# Design review: a minibinder against a *Devosia* sp. translational machinery protein

Target, a translational machinery protein from *Devosia* sp. (possibly one domain of it): MHTHALVWIDHQQARIFHIGLEEATEQVIHDDAPQHHLHRKSEHADRRDDAAQQTFLGEVAQTLASAKGIMIVGPGQARTEFSNFLRDKFPRLDAKVWAVEAMDHPTDAQIVAHGRRYFRTAERMHN

Starting minibinder: QPFEISEEQYDRYLDANARSLGKRQGISVSEYFQQFASPEAREAGKAALADYFQGSKEKFQRDLDRRERALQ

The predicted pose of the binder on its target:
């Protein structure tokens, strides 16, 4: 079964929905990079912060590898940061990103409904 | 030169990720692996990792070793 993916992402977590015609699954990955990054200014802390951020975003990206089309949503800058990360590090996934949109704290049902509506129409345009 | 990840290397990488996420966040290791069960999903996942490491086998092996050591 081929599915599409919708990722709702903020600076604390990514909620990954694999959406088919009749089913949807949810996976949540938390960003373990603590707020402690804001308190550290050493050169070694910067290297660790980069690695932790890339670990989180890389973990999220890998859940999207098999999706036919990808929608990235979220309330703030994290959606743009993740989109840029895919463009830089995962060019073949980036080619599957069909939309990047603002979305404030939806319910799971709202996310699934939005994704199904979008993907039903968008699949015809991207095939 | 194109870097190609073997099935064994990919399994080790997925296992390290799944076990790390399982310990850190309680994610089901078996459900994590289900995402990569089909041949198509595995090929897409390997391609994604090859992109991430910019075709460098050395970067891949270093990162895999780091992840596996962190689980010890």
């Amino acid at each position: 079964m081929h599915t599409h993916a919708l990722v709702w992402i903020d600076h604390q977590q990514a909620r990954i929905f694999h959406i088919g015609l009749e089913e949807a699954t949810e996976q949540v990955i938390h960003d373990d990079a603590p707020q402690h990054h804001l308190h550290r200014k050493s050169e070694h802390a910067d290297r660790r912060d980069d690695a932790a951020q890339q670990t989180f975003l890389g973990e999220v990206a890998q859940t999207l590898a098999s999706a036919k089309g990808i929608m990235i949503v979220g309330p703030g800058q994290a959606r743009t940061e993740f989109s840029n990360f895919l463009r830089d590090k995962f060019p073949r996934l980036d080619a599957k990103v069909w939309a990047v949109e603002a979305m404030d704290h939806p319910t799971d049902a709202q996310i699934v409904a939005h994704g199904r509506r979008y993907f039903r129409t968008a699949e015809r345009m991207h095939n | 030169q194109p870097f190609e990840i073997s099935e064994e290397q990919y399994d080790r990488y997925l296992d390290a990720n799944a076990r790390s996420l399982g310990k850190r966040q309680g994610i089901s290791v078996s459900e994590y692996f289900q995402q990569f069960a089909s041949p198509e999903a595995r090929e897409a996942g390997k391609a994604a990792l090859a992109d991430y490491f910019q075709g460098s086998k050395e970067k891949f092996q270093r990162d895999l070793d780091r992840r596996e050591r962190a689980l010890q």

Nothing was measured in the lab, so every structure and outcome here is a computational prediction.

## 1. R24L

In the starting design, which served as the first template, binder R24 on helix 1 formed salt bridges with target D32 and E59. In the R24L mutant, the predicted interaction was greatly weakened. The binder could no longer be placed reliably, plausibly because leucine offered no charge to complement the acidic patch. R24 was kept.

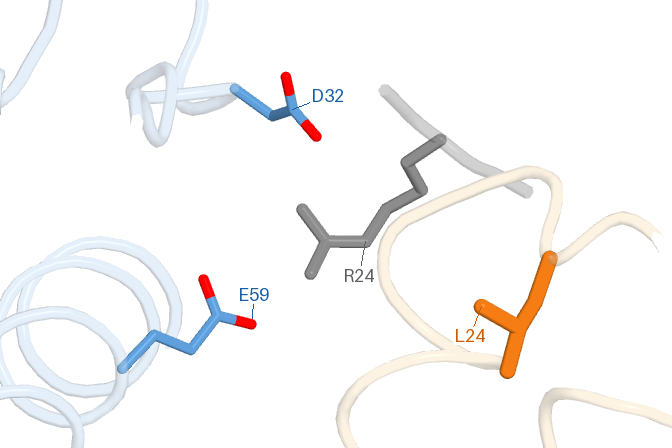
R24L overlaid on the template's pose near target D32 and E59, with the old side chain gray, the new one orange and target residues blue. The close-ups each come from a single predicted structure, whose polar contacts are dashed; the description keeps to bonds found in a majority of the models.

## 2. Q35R

Binder Q35, on helix 2, hydrogen-bonded to target Q27 and rested against target T63. Following Q35R, the target was expected to be bound far less well than by the template. No dependable binding mode emerged, and the substitution was dropped. Arginine's length or charge may have been hard to accommodate here.

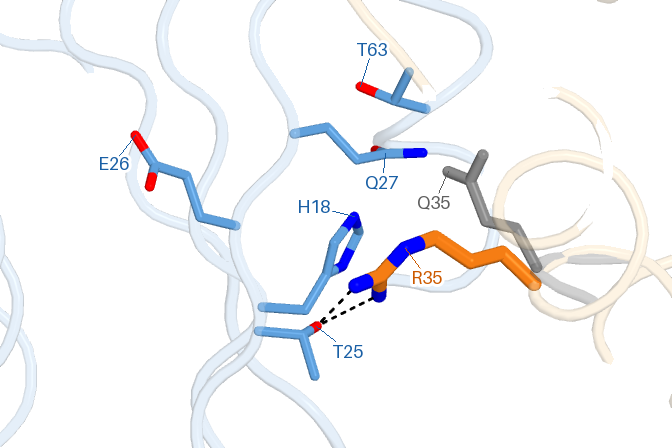
Q35R with target H18, T25, E26, Q27 and T63.

## 3. Q35L

Leucine replaced the same glutamine, the partner of target Q27 and T63. Against the template, Q35L was predicted to bind better. L35 lay against target H18, and its backbone hydrogen-bonded to target S66. Binder I27 and Y32 picked up packing with target Q27 and T63, respectively, while binder Q25 lost its hydrogen bond to target D32. A compact nonpolar side chain probably let this stretch settle more closely onto the target. Q35L became the template.

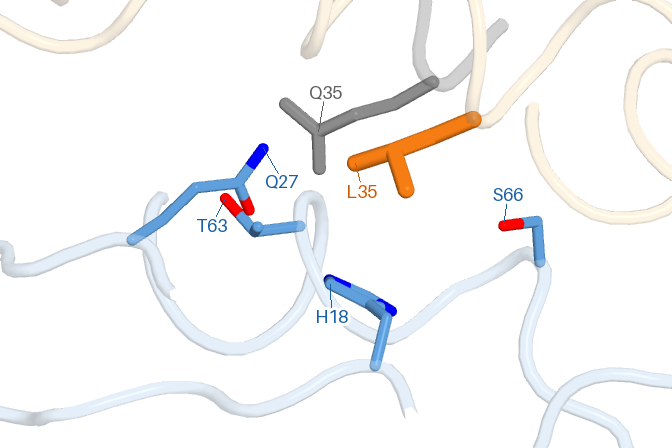
Q35L with target H18, Q27, T63 and S66.

## 4. S30E

Binder S30, on helix 2, had no persistent contact with the target. In the S30E mutant, the modelled interaction was essentially preserved. Glutamate found no partner either, which likely explained the tolerance, although a hydrogen bond between binder Q25 and target H30 disappeared. The template was unchanged.

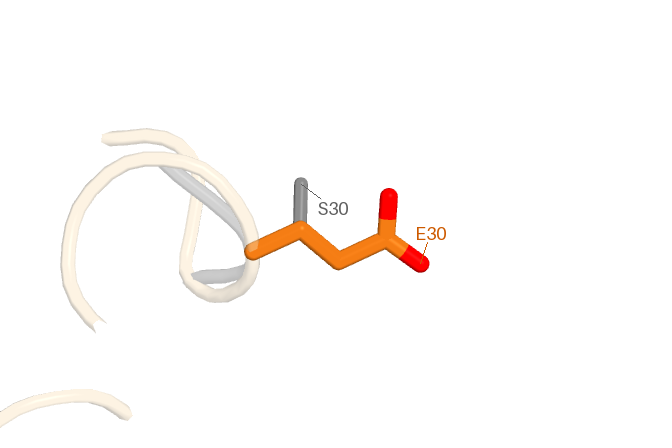
S30E, with no target residue near enough to show.

## 5. N17R

On helix 1, binder N17 hydrogen-bonded to target Q62. Following N17R, the target was predicted to be held about as well as by the template. R17 leaned on Q62 and formed a salt bridge with target E59, as did binder R67, and binder Y32 gained a hydrogen bond to target T63. However, binder L21 and R24 lost their contacts with E59, and binder I27 left target I29. Gains and losses may have cancelled out, and N17R was not adopted.

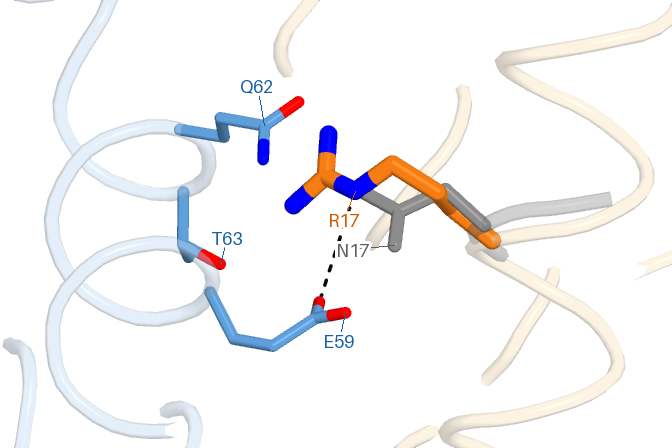
N17R with target E59, Q62 and T63.

## 6. A48W

Binder A48, on helix 3, sat against target F90. Compared with the template, A48W gave worse computed binding. Tryptophan kept F90 and also reached target A61, Q62 and A65, but binder Q25 lost both its packing and its hydrogen bond with target H30. The bulky ring may have gained local contact at the expense of fit elsewhere. Alanine stayed.

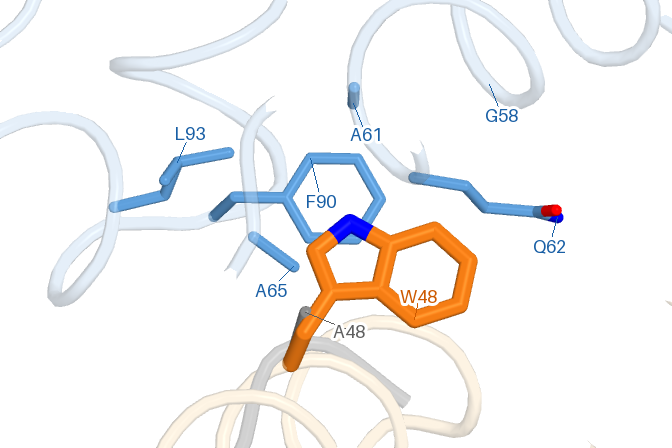
A48W with target G58, A61, Q62, A65, F90 and L93.

## 7. F36E

Binder F36, on helix 2, covered target A65 and S66. In the F36E mutant, the predicted interaction was severely weakened, and F36 was retained. The complex was too uncertain for new contacts to be read. A carboxylate is costly to remove from water, and these small, uncharged target residues probably offered little in return.

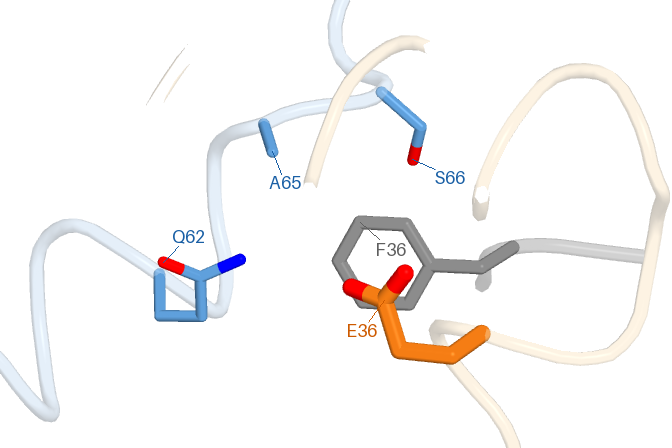
F36E with target Q62, A65 and S66.

## 8. F33K

Binder F33, also on helix 2, made no lasting contact with the target. Following F33K, the target was expected to be bound better than by the template. Lysine made no lasting contact either, and a hydrogen bond from binder Q25 to target H30 was lost, so the contacts did not explain the gain. Lysine may simply have suited a position away from the interface better than an aromatic ring did. Q35L+F33K became the template.

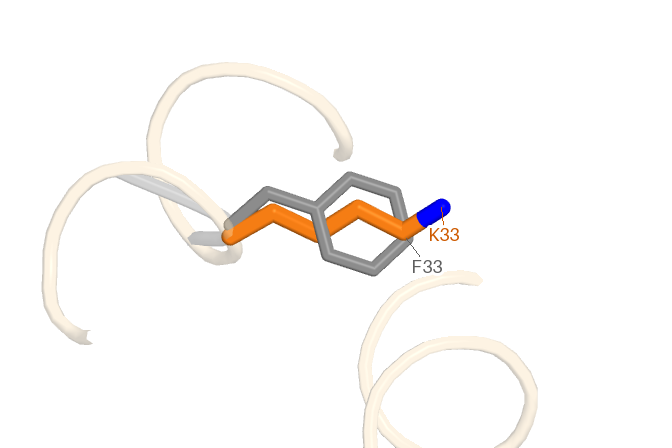
F33K, with no target residue close enough to draw.

## 9. A44S

On helix 3, binder A44 only grazed target A65, S66 and K96. In the A44S mutant, the computed interaction stayed about the same. Serine hydrogen-bonded to K96, and binder A41 came against S66. The new bond perhaps only replaced bonds to water, leaving little net benefit. A44S was not carried forward.

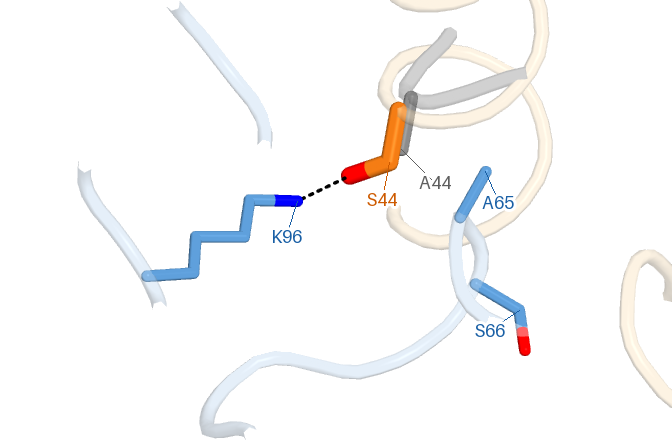
A44S with target A65, S66 and K96.

## 10. F36Q

Glutamine replaced the binder ring that lay over target A65 and S66. Relative to the template, F36Q was predicted to bind far worse and was discarded. Q36 hydrogen-bonded to the backbone of target Q62. Binder R24 and Q25 regained polar contacts with target D32, and binder L21 reached target I29, but binder I27 and D51 came away from target Q27 and F90, respectively. The added contacts apparently could not replace the aromatic packing, suggesting that charge was not glutamate's only drawback.

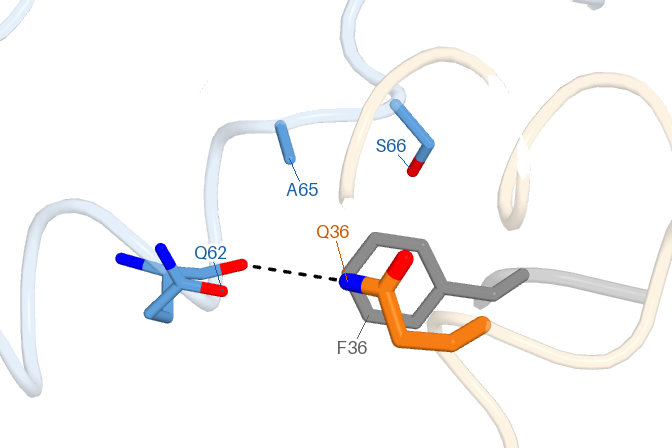
F36Q with target Q62, A65 and S66.

## 11. L21E

Binder L21, on helix 1, rested against target E59. In the L21E mutant, the modelled interaction was sharply weakened. The binder had no well-defined placement, plausibly because the substitution removed nonpolar packing and put a negative charge beside E59. The template kept leucine.

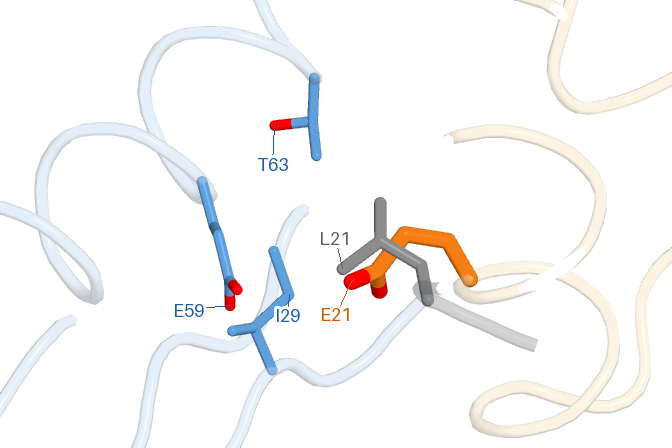
L21E with target I29, E59 and T63.

## 12. F36E with F33K present

In the template carrying F33K, binder F36 still contacted target A65 and S66. Following F36E, the target was predicted to be bound far more weakly than by that template. This time the contacts could be read, and E36 merely brushed A65. Binder L21, L49 and R67 gained contacts with target I29, Q62 and E59, respectively, while binder D51 lost its packing with target F90. Loss of the ring again seemed to dominate, and the mutant was set aside.

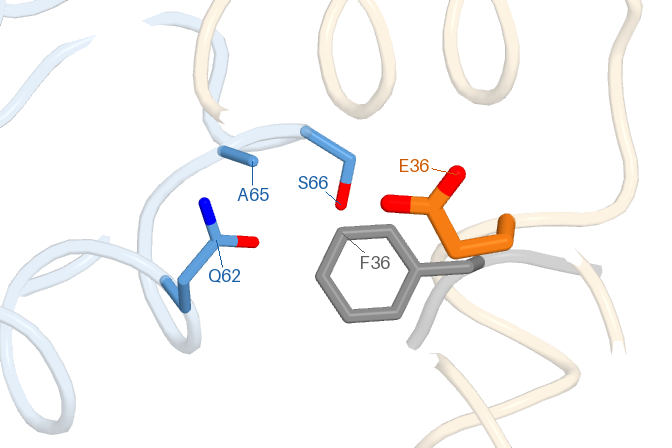
F36E in the Q35L+F33K template, with target Q62, A65 and S66.

## 13. Q25L

Binder Q25, on helix 1, lay along target I29 and H30 and hydrogen-bonded to the H30 backbone. Against the template, Q25L came out far worse in predicted binding. Leucine retained only the I29 contact. Its side chain cannot form hydrogen bonds, but bonding to H30 had been lost without penalty in other mutants, so the lost packing may have mattered too. Q25 remained.

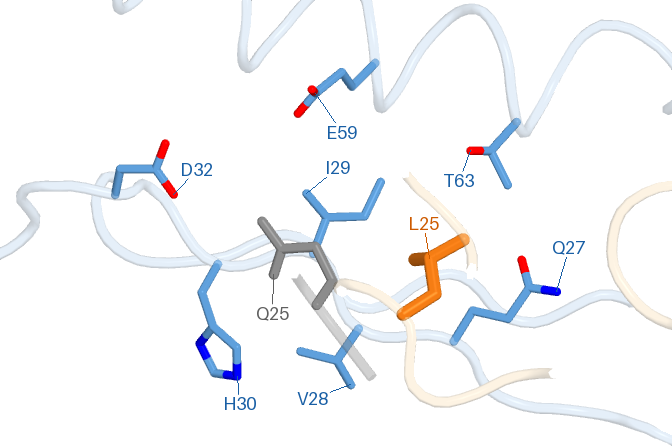
Q25L with nearby target residues, including I29, H30 and D32.

## 14. L49E

Binder L49, on helix 3, made only glancing contact with target Q62. In the L49E mutant, the predicted interaction was much weaker. The binder shifted on the target, E49 had no stable partner, and binder D51 lost its packing with target F90. Such a light original contact hardly explained the effect; leucine may instead have supported the binder's own helix packing. L49 was kept.

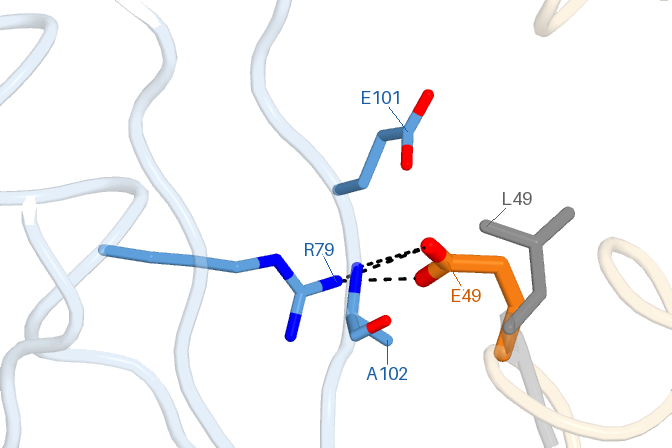
L49E, with the template overlaid on the mutant's pose, near target R79, E101 and A102.

## 15. D51Y

On helix 3, binder D51 nestled against target F90, P91 and R92, forming a salt bridge with R92 and a hydrogen bond to its backbone. Following D51Y, the target was expected to be bound much less well than by the template. No reliable arrangement of the complex was found. Tyrosine, neutral and much larger, probably could not reproduce aspartate's combination of charge and fit. The substitution was dropped.

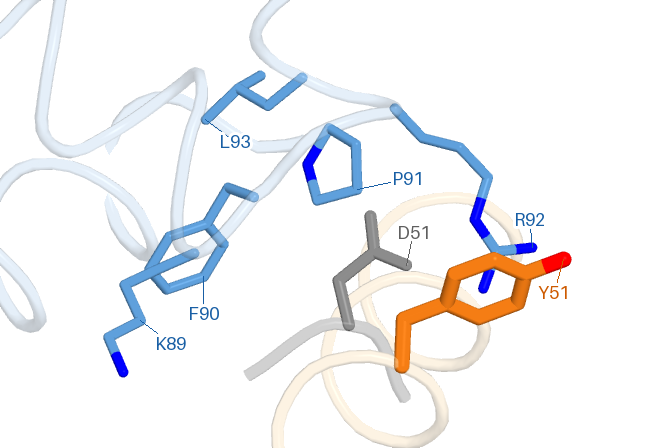
D51Y overlaid on the template's pose, with target K89, F90, P91, R92 and L93.

## 16. F36M

Methionine took the place of binder F36 over target A65 and S66. Compared with the template, F36M gave far worse modelled binding. M36 contacted target Q62 instead. Binder L35, A44 and L49 gained packing, but L35 lost its backbone hydrogen bond to S66, and binder Q25 and A47 lost packing with target I29 and R92, respectively. Hydrophobicity alone seemed insufficient, pointing to the flat, rigid shape of phenylalanine, which was retained.

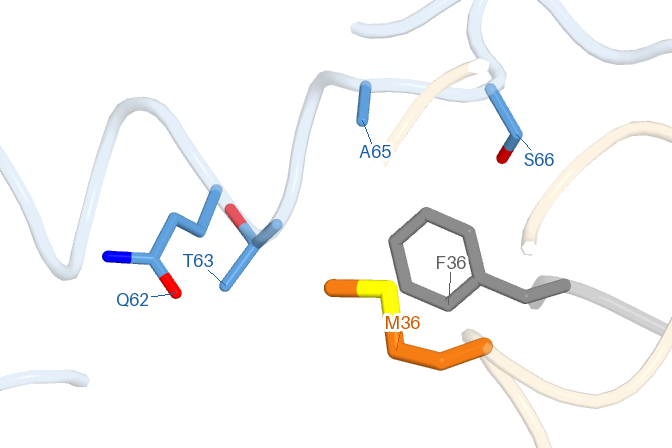
F36M with target Q62, T63, A65 and S66.

## 17. A50G

Binder A50, on helix 3, just skimmed target R92. In the A50G mutant, the computed interaction was roughly preserved. Glycine kept the same marginal contact, suggesting that the methyl group contributed little to the interface. The template stayed as it was.

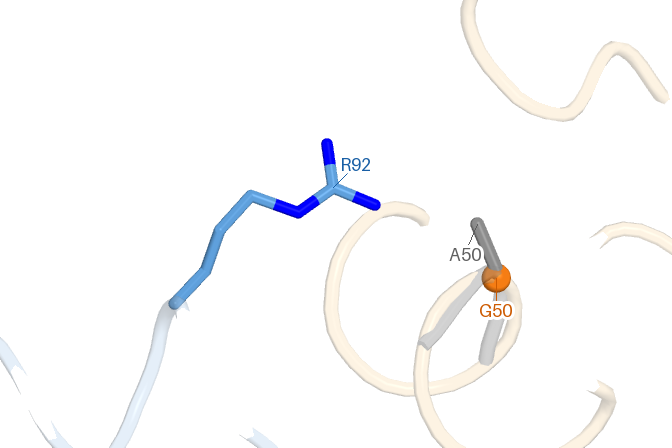
A50G with target R92.

## 18. N17S

Serine replaced binder N17, the hydrogen-bond partner of target Q62. Following N17S, the target was predicted to be bound about as well as by the template. The shorter side chain scarcely reached Q62. Together with N17R, this suggested that the hydrogen bond was dispensable. N17S was not adopted.

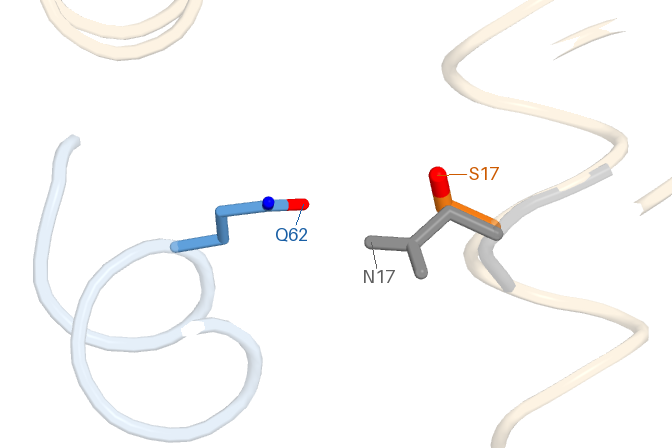
N17S with target Q62.

## The resulting design

The best design was Q35L+F33K. Its interface was modelled with confidence, and it was predicted to bind far better than the starting minibinder.

Final sequence: QPFEISEEQYDRYLDANARSLGKRQGISVSEYKQLFASPEAREAGKAALADYFQGSKEKFQRDLDRRERALQ

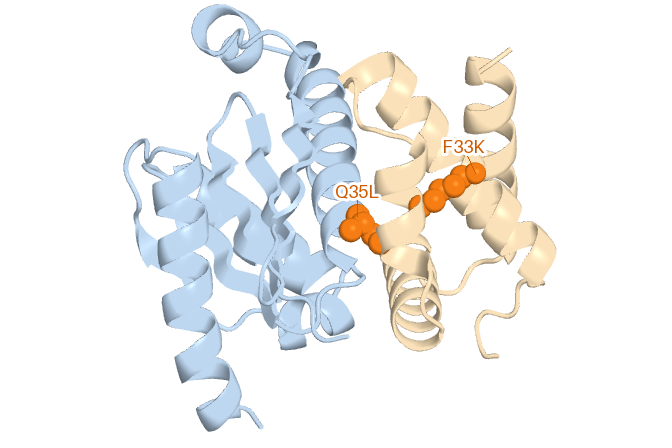
The final complex, with the target pale blue, the binder pale orange, and binder K33 and L35 as orange spheres.

## What the predictions favored

On binder helix 1, the predictions favored nonpolar L21 and positively charged R24 beside target E59, with polar Q25 along target I29 and H30. On helix 2, they favored leucine at position 35 against target H18 and phenylalanine at position 36 over target A65 and S66. On helix 3, they favored small A48 against target F90 and acidic D51 paired with target R92.

Two binder positions mattered despite little or no target contact: lysine was preferred to phenylalanine at 33, and leucine to glutamate at 49. Binder positions 17, 30, 44 and 50 tolerated the substitutions tried, without predicted benefit.

The predictions argued against glutamate at binder position 21, leucine at 24 or 25, arginine at 35, and large aromatics at 48 or 51. They also disfavored every replacement tried for binder F36, whether charged, polar or flexible and hydrophobic, even when new contacts formed elsewhere.